# A minibinder for a DUF4907 domain-containing protein

A tyrosine on one of the target's strands marks this site, with hydrophobic and charged neighbours around it and loops nearby. The target is a DUF4907 domain-containing protein from Filimonas, possibly a single domain of it, and the binder is a helical protein of 90 residues.

Target sequence: MLLAVVSCKEQKKKESPDDLLPIELKLVQLGEGQWGYDIYVDHKMYIKQDRIPAVSGLHAFVSKEEAEKTGKLVVEKIKKGQVPALSKAEIQQLNITIK

Starting binder: NEFEKEVLERAKIAKRLSKMSPNEAAGFAAFIIANYYEGQGVEVKDEDEKAMKQSPEKAEKAVRKIVKKAGADEKEAMKVFDKAIKKIAQ

Folding the sequences together gives this model.
Amino acid sequence: MLLAVVSCKEQKKKESPDDLLPIELKLVQLGEGQWGYDIYVDHKMYIKQDRIPAVSGLHAFVSKEEAEKTGKLVVEKIKKGQVPALSKAEIQQLNITIK
Amino acid sequence: NEFEKEVLERAKIAKRLSKMSPNEAAGFAAFIIANYYEGQGVEVKDEDEKAMKQSPEKAEKAVRKIVKKAGADEKEAMKVFDKAIKKIAQ
């Protein structure tokens, strides 16, 4: 329903000026079974994440879906004006596959 | 150079996204640099990521460790780190 989406946007208009900056999450295939994400703010590269953050070792995301749900959490932090870093606990809550 | 260009462009974005104290700016500048080197395959330890949020001094130490692990010029990287802090801070 388009009306419901508009209503949600109006509820956010009370927030900081950062609510108006375009934020784009782009999923990137790095290789077979290897995924990362790029986050653009105001059409400029802001975060390039080629590895699962906050885990030991150099592990790419094994699927587009796991990269996407991780990247979406980072985007939410950006919208809140927070440092876009994820803790080990946050990664664990997303049930990310570590190979 | 490409390192300085990318770090400072991301610092500009960070300034637009929020108003940060000098302490927060140091942590964010360290995060930007860590993210740059993670994209080049450098492992950033959990202890260093936590240190970035604790104090400007610990953020600086974390950056030095990451840059050294990357085999990069520590002197130049610390100059860029300081520039990034200034660009982020209000």

All structures and outcomes here come from computation, not from experiment. Each candidate makes its changes to the running best binder and is compared with it.

## Helices 1 and 2 along the target's strands

Is Leu17Pro + Asn35Ser likely to hurt the interaction? Yes, the prediction is much worse. Leu17, in helix 1, packs against the target's Val41, Tyr46 and Ile78, while Asn35, in helix 2, hydrogen-bonds to the backbone of the target's Lys48. The candidate has no reliable modelled placement, so its contacts cannot be read. Proline may disrupt the helix, though either change could contribute.

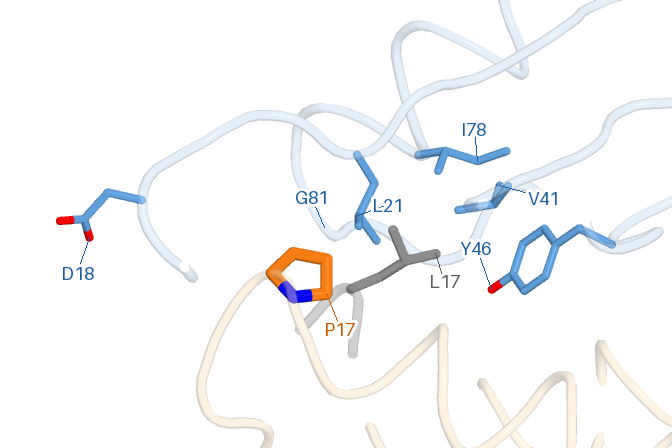
Leu17Pro near the target's Val41, Tyr46 and Ile78, with the old side chain gray, the new one orange and target residues blue. The close-ups each come from a single predicted structure, whose polar contacts are dashed; the text goes by what most predictions agree on, which may be fewer bonds.

Does Arg16Phe + Asn35Ala improve predicted binding? No, it makes it far worse. Arg16, in helix 1, rests on the target's Leu21 and forms a salt bridge with its Asp42. Phenylalanine cannot pair with that charge, and alanine lacks Asn35's hydrogen-bonding amide. With no dependable model of the complex, these remain possible reasons only.

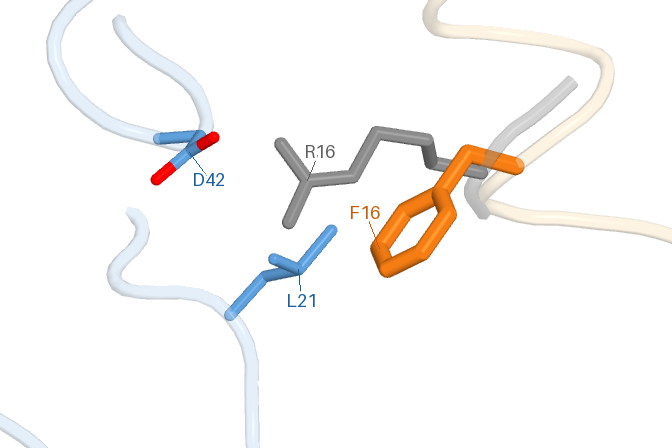
Arg16Phe beside the target's Leu21 and Asp42.

Should Glu38Gln + Gly39Asn go into an affinity-maturation round? Yes, predicted binding improves greatly. The original helix 2 residues only graze the target. Gln38 now hydrogen-bonds to the target's Gln49 and lies against its Arg51, while Asn39 bonds to the backbone of its Lys48 and Asp50. Amides can both donate and accept hydrogen bonds, which probably suits this polar stretch. The two share the credit and enter the running best.

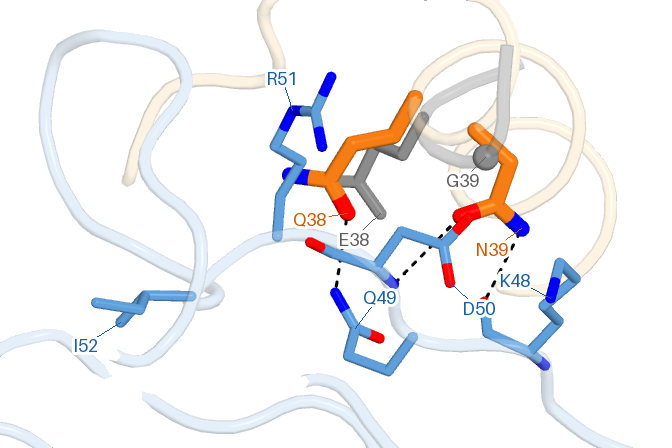
Glu38Gln + Gly39Asn beside the target's Lys48, Gln49, Asp50 and Arg51.

Would Arg10Phe + Ile13Tyr be expected to weaken the interaction? Yes, severely. Both helix 1 positions pack on the target's Tyr46, and the new rings keep that contact, with Tyr13 also hydrogen-bonding to the target's Asp42. But the binder shifts, Ala14 leaves the target's Tyr46, and Arg16 loses its salt bridge. The rings may be too bulky for the original fit.

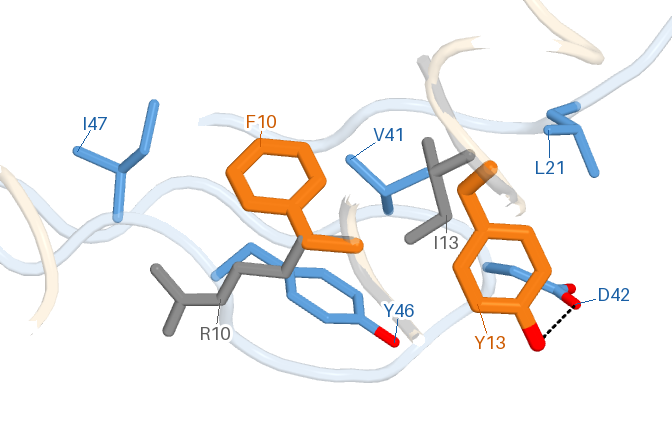
Arg10Phe + Ile13Tyr near the target's Val41, Asp42 and Tyr46, with the old binder overlaid on the new pose.

## Helix 3 and the surroundings of the target's Tyr46

Is predicted binding better with Glu49Gln? Yes, clearly. The binder's Glu49, in helix 3, hydrogen-bonds to the backbone of the target's Ala54. Glutamine instead packs against that alanine and bonds to the backbone of the target's Leu86, while the binder's Lys50 settles against the target's Ser87. A neutral amide may be easier than a charge to tuck between these loops. The change is carried forward.

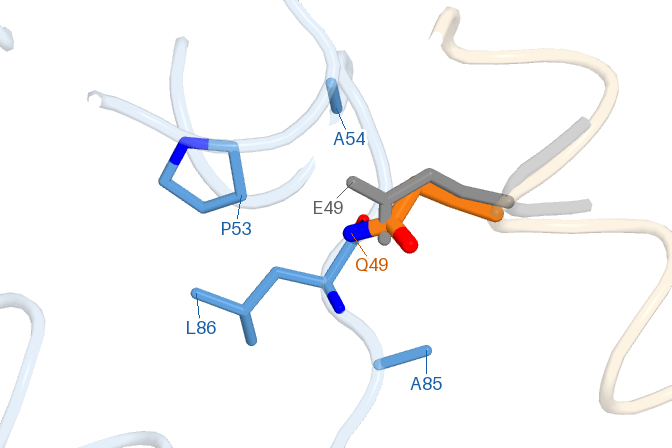
Glu49Gln among the target's Pro53, Ala54, Ala85 and Leu86.

Does Lys12Glu + Phe28Gln belong in the next round? Yes, it brings a clear predicted gain. Position 12, in helix 1, has no lasting target contact either way. In helix 2, Phe28 lies against the target's Gln82, Val83 and Pro84, whereas Gln28 hydrogen-bonds to its Tyr46. That bond may explain the gain, but the charge reversal at 12 could also matter. Both changes join the running best, even though the binder's Gln49 loses its bond to the target's Leu86.

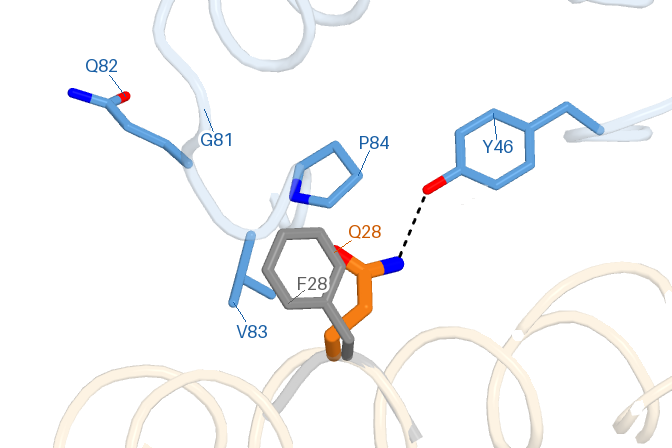
Phe28Gln near the target's Tyr46, Gln82, Val83 and Pro84.

Is Leu17Pro + Val42Ala likely to harm the interaction? Yes, the predicted loss is large. Proline gives up leucine's hold on the target's Val41, Tyr46 and Ile78, meeting the target's own Pro17 instead. Arg16 also switches its salt bridge from the target's Asp42 to its Asp18. Binder loop position 42 only brushes the target's Leu58 before and after, so the proline is the likelier cause.

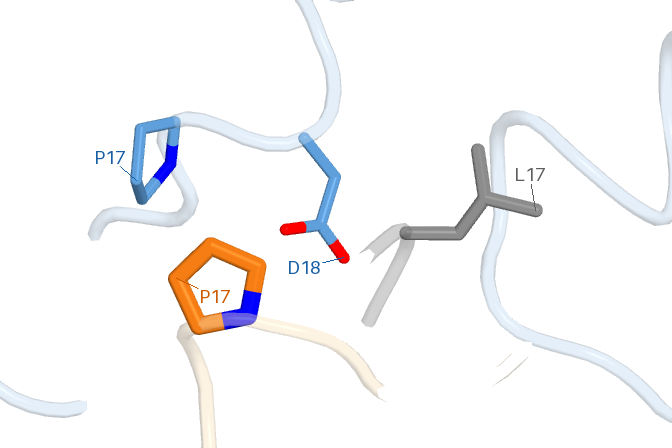
Leu17Pro near the target's Pro17 and Asp18, with the old binder overlaid on the new pose.

Does Ile13Tyr + Arg16Asn strengthen modelled binding? No, it weakens it sharply. Tyr13 packs against the target's Lys44 and Tyr46 but loses isoleucine's contact with its Val41. Asn16, short and neutral, hardly reaches the target's Leu21 and forms no salt bridge with its Asp42. Either loss could loosen helix 1.

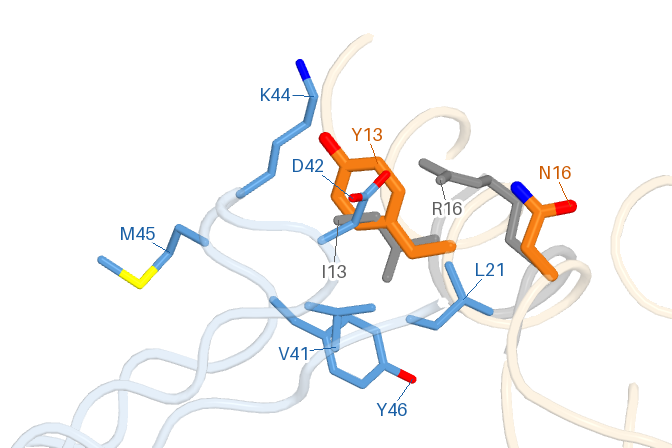
Ile13Tyr + Arg16Asn near the target's Leu21, Val41, Asp42, Lys44 and Tyr46.

## Side chains across the three helices

Should Arg10Met + Asp46Tyr be taken forward? No, it is predicted to undermine binding badly. Met10 stays on the target's Tyr46 and adds its Met45. The binder's Asp46, in helix 3, makes a backbone-to-backbone hydrogen bond with the target's Ala54 and also bonds to the backbone of its Lys88. Tyrosine packs on those residues but keeps neither bond, and packing is perhaps a poor substitute here. The two effects cannot be separated.

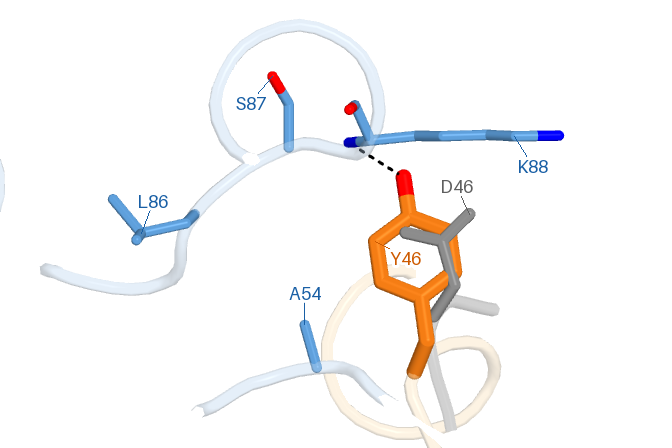
Asp46Tyr beside the target's Ala54, Ser87 and Lys88.

Is Asn35Ile expected to hurt the interaction? No, it probably stays about the same, and the running best is kept. Isoleucine drops asparagine's hydrogen bonds to the target's Lys48 backbone and Gln49, scarcely touching either. Those bonds may be dispensable, or offset by new contacts from Arg10 to the target's Met45 and from Leu17 to its Leu21.

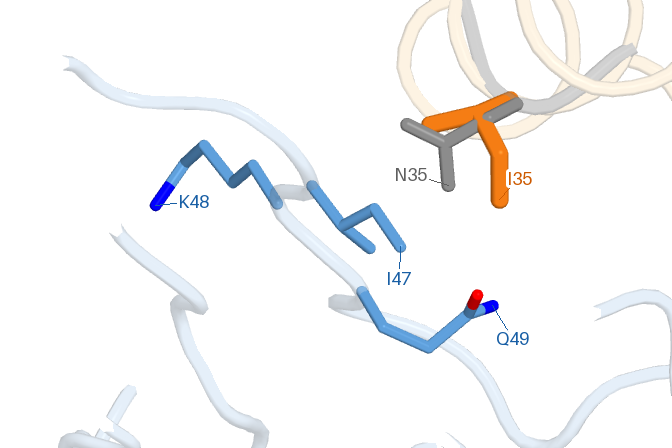
Asn35Ile near the target's Ile47, Lys48 and Gln49.

Does Gln28Gly + Lys50His raise predicted affinity? No, it clearly lowers it. Glycine has no side chain to bond to the target's Tyr46, and His50 does not keep lysine's contact with the target's Ser87. Both losses could count, as could glycine's tendency to destabilize a helix.

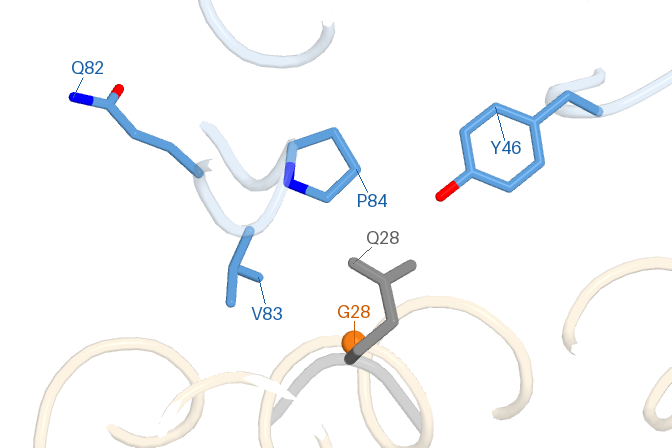
Gln28Gly near the target's Tyr46, Val83 and Pro84.

Is Arg10Phe + Met20Arg worth keeping for maturation? No, predicted binding falls steeply. Binder loop residue Met20 only skims the target's Gly81 to Val83, and arginine finds no steady partner. Phe10 packs on the target's Lys44 and Tyr46, but the binder moves, taking Ile13 and Ala14 off that tyrosine. One ring contact seems a poor trade for a well-seated helix.

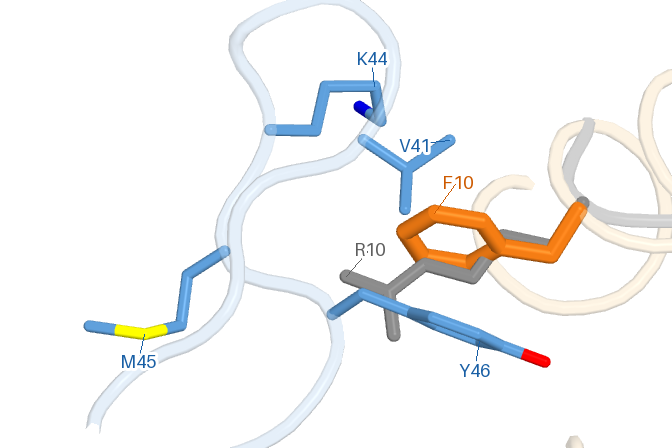
Arg10Phe near the target's Lys44 and Tyr46, with the old binder overlaid on the new pose.

## The approach to the target's Ala54 and Lys88

Is Leu17Tyr + Asp46Glu likely to damage the interaction? Yes, the predicted drop is large. Tyr17 spreads onto the target's Leu21, Ile23 and Lys79 but leaves its Tyr46. The binder's Glu46 gains a salt bridge with the target's Lys88, yet loses both of aspartate's hydrogen bonds to the target backbone. Exact fit appears to matter more than added contacts, though neither change is isolated.

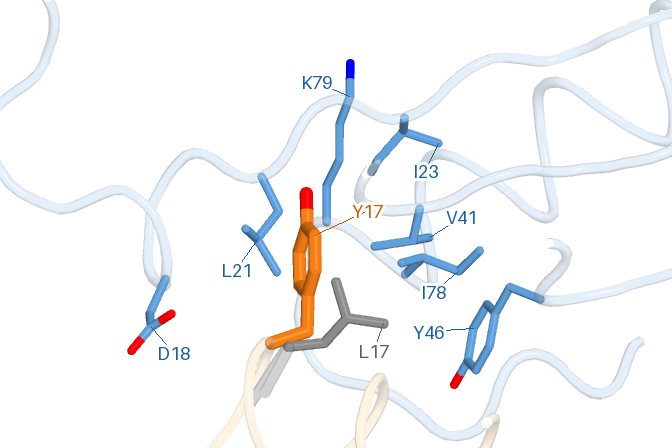
Leu17Tyr among the target's Leu21, Ile23, Val41, Tyr46, Ile78 and Lys79.

Does Val44Ala + Asp46Met help modelled binding? No, it makes it much worse. Val44, in the binder's loop, has only a faint contact with the target's Ala54 to lose. Methionine at 46 gives up the bonds to the target's Ala54 and Lys88, and the binder's Gln49 comes off that alanine too. The loss of aspartate is the more plausible cause.

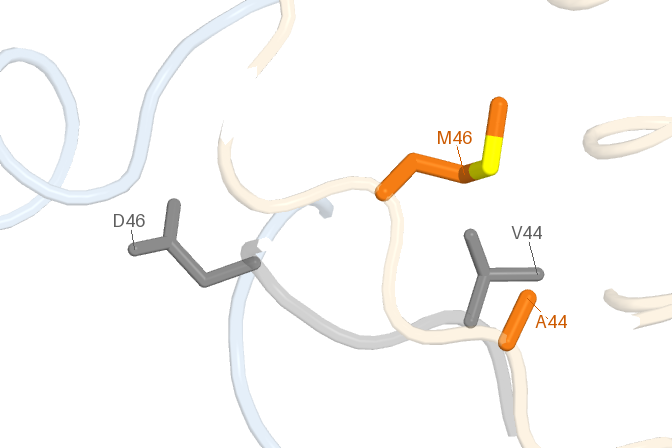
Val44Ala + Asp46Met with the old binder overlaid on the new pose and no target residue close enough to be drawn.

Should Glu43Met + Asp46Gln enter the maturation round? No, it is expected to weaken binding greatly. Methionine loses loop residue Glu43's hydrogen bond to the backbone of the target's Gly57. Gln46 still leans on the target's Lys88 but makes neither of aspartate's bonds, so polarity alone seems insufficient there. Both changes may contribute.

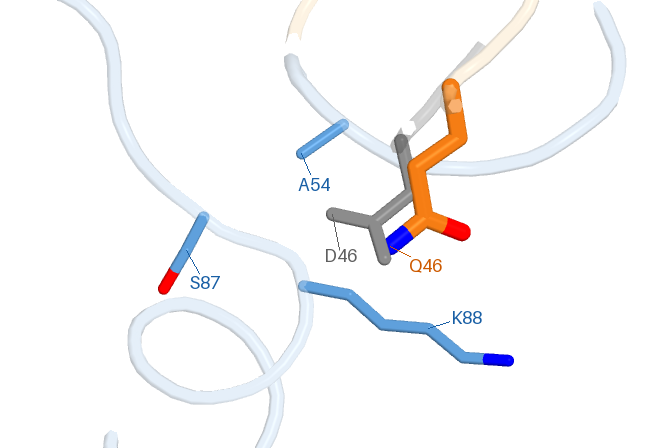
Asp46Gln near the target's Ala54, Ser87 and Lys88.

Would Glu43Asp + Val44Ala be likely to hurt the interaction? No, the prediction is roughly unchanged, and the running best stays. Asp43 preserves the bond to the target's Gly57, and Ala44 forms a backbone-to-backbone bond with its Ala54. This tolerance of Ala44 further points to Asp46Met as the problem in the earlier pair.

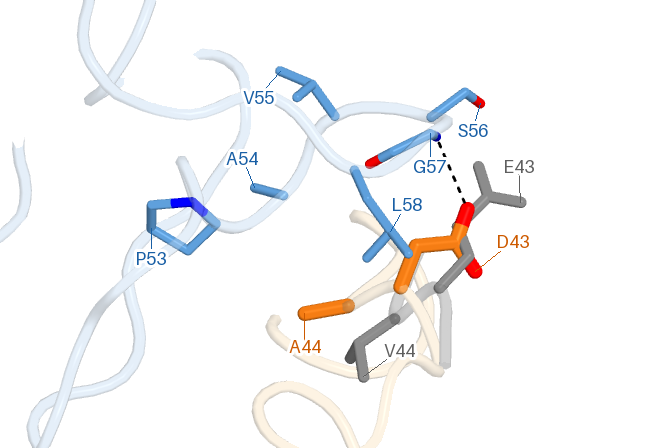
Glu43Asp + Val44Ala along the target's loop from Pro53 to Leu58.

## The target-facing side of helix 1

Does Arg10Phe alone improve predicted binding? No, this single change makes it far worse. Phenylalanine packs against the target's Lys44 and Tyr46, while Ile13 and Ala14 lose their contact with that tyrosine. Arginine's flexible chain may lie along the ring without displacing its neighbours. This change could account for much of the loss in both earlier pairs containing it.

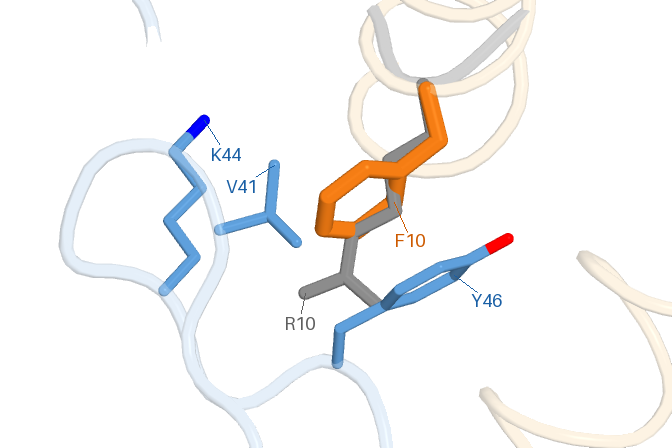
Arg10Phe near the target's Val41, Lys44 and Tyr46, with the old binder overlaid on the new pose.

Should Leu17Asn + Glu43Asp be carried into maturation? No, predicted binding is clearly weaker. Asn17 hydrogen-bonds to the backbone of the target's Ile78 but abandons leucine's hydrophobic packing. Asp43 keeps the bond to the target's Gly57 and was tolerated in another pair, so a polar residue on this greasy patch is the likelier cause.

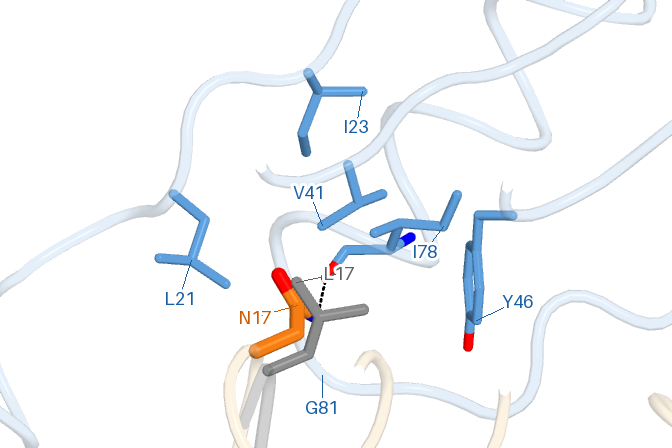
Leu17Asn near the target's Val41, Tyr46 and Ile78.

Is Ile13Leu + Glu24Gly expected to harm the interaction? No, it is about neutral, and the running best stands. Leucine, similar to isoleucine in size and character, keeps the contacts with the target's Val41 and Tyr46 and adds its Lys44. Position 24, in helix 2, only grazes the target's Val83 with either residue.

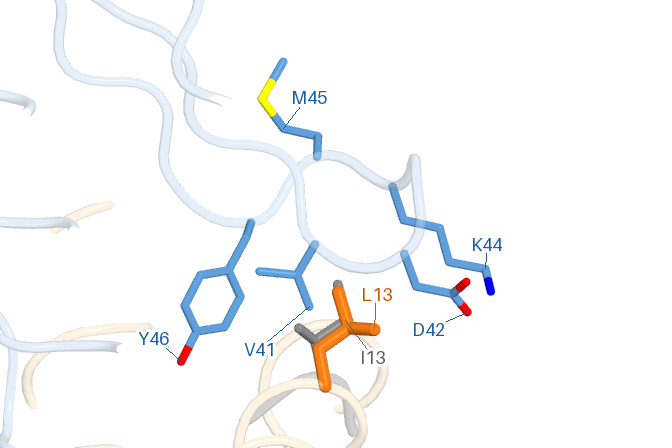
Ile13Leu near the target's Val41, Lys44 and Tyr46.

## What the target wants

The best design overall carries Lys12Glu + Phe28Gln + Glu38Gln + Gly39Asn + Glu49Gln. It is predicted to bind far better than the starting binder, and its interface is modelled with confidence.

Final binder: NEFEKEVLERAEIAKRLSKMSPNEAAGQAAFIIANYYQNQGVEVKDEDQKAMKQSPEKAEKAVRKIVKKAGADEKEAMKVFDKAIKKIAQ

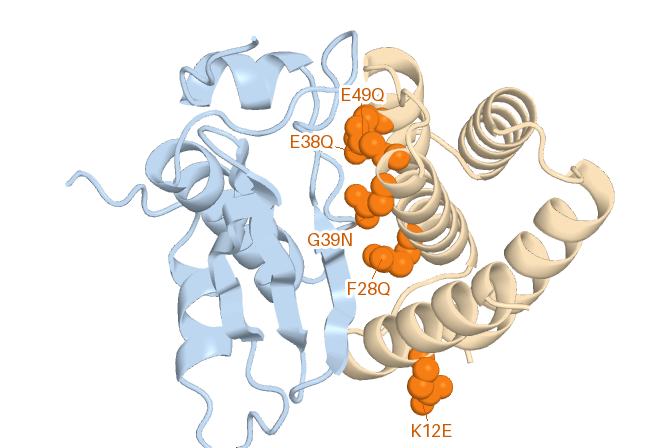
The whole final complex, with the target pale blue, the binder pale orange and the side chains that differ from the start as orange spheres.

Around the target's Val41, Tyr46 and Ile78, the predictions favor a closely fitted helix 1: arginine at 10, isoleucine or leucine at 13, Ala14, and leucine at 17, with Arg16 pairing with the target's Asp42.

In helix 2, they favor amides at 28, 38 and 39, bonding to the target's Tyr46, Gln49 and Lys48 backbone. Phe31 supplies packing against the target's Ile47, Pro84 and Ala85, though it is never varied, and position 35 tolerates isoleucine.

Against the target's loops, they favor an acidic residue at binder position 43, aspartate at 46 and glutamine at 49. Every replacement of Asp46, always made alongside another change, loses its bonds to the target backbone and fares much worse.

The predictions argue against aromatic rings at binder positions 10, 13 and 17, proline or asparagine at 17, removing Arg16, and longer side chains at 46. Of these, only Arg10Phe is tested alone. On this target, extra contacts seldom appear to repay a displaced helix or lost bonds at position 46.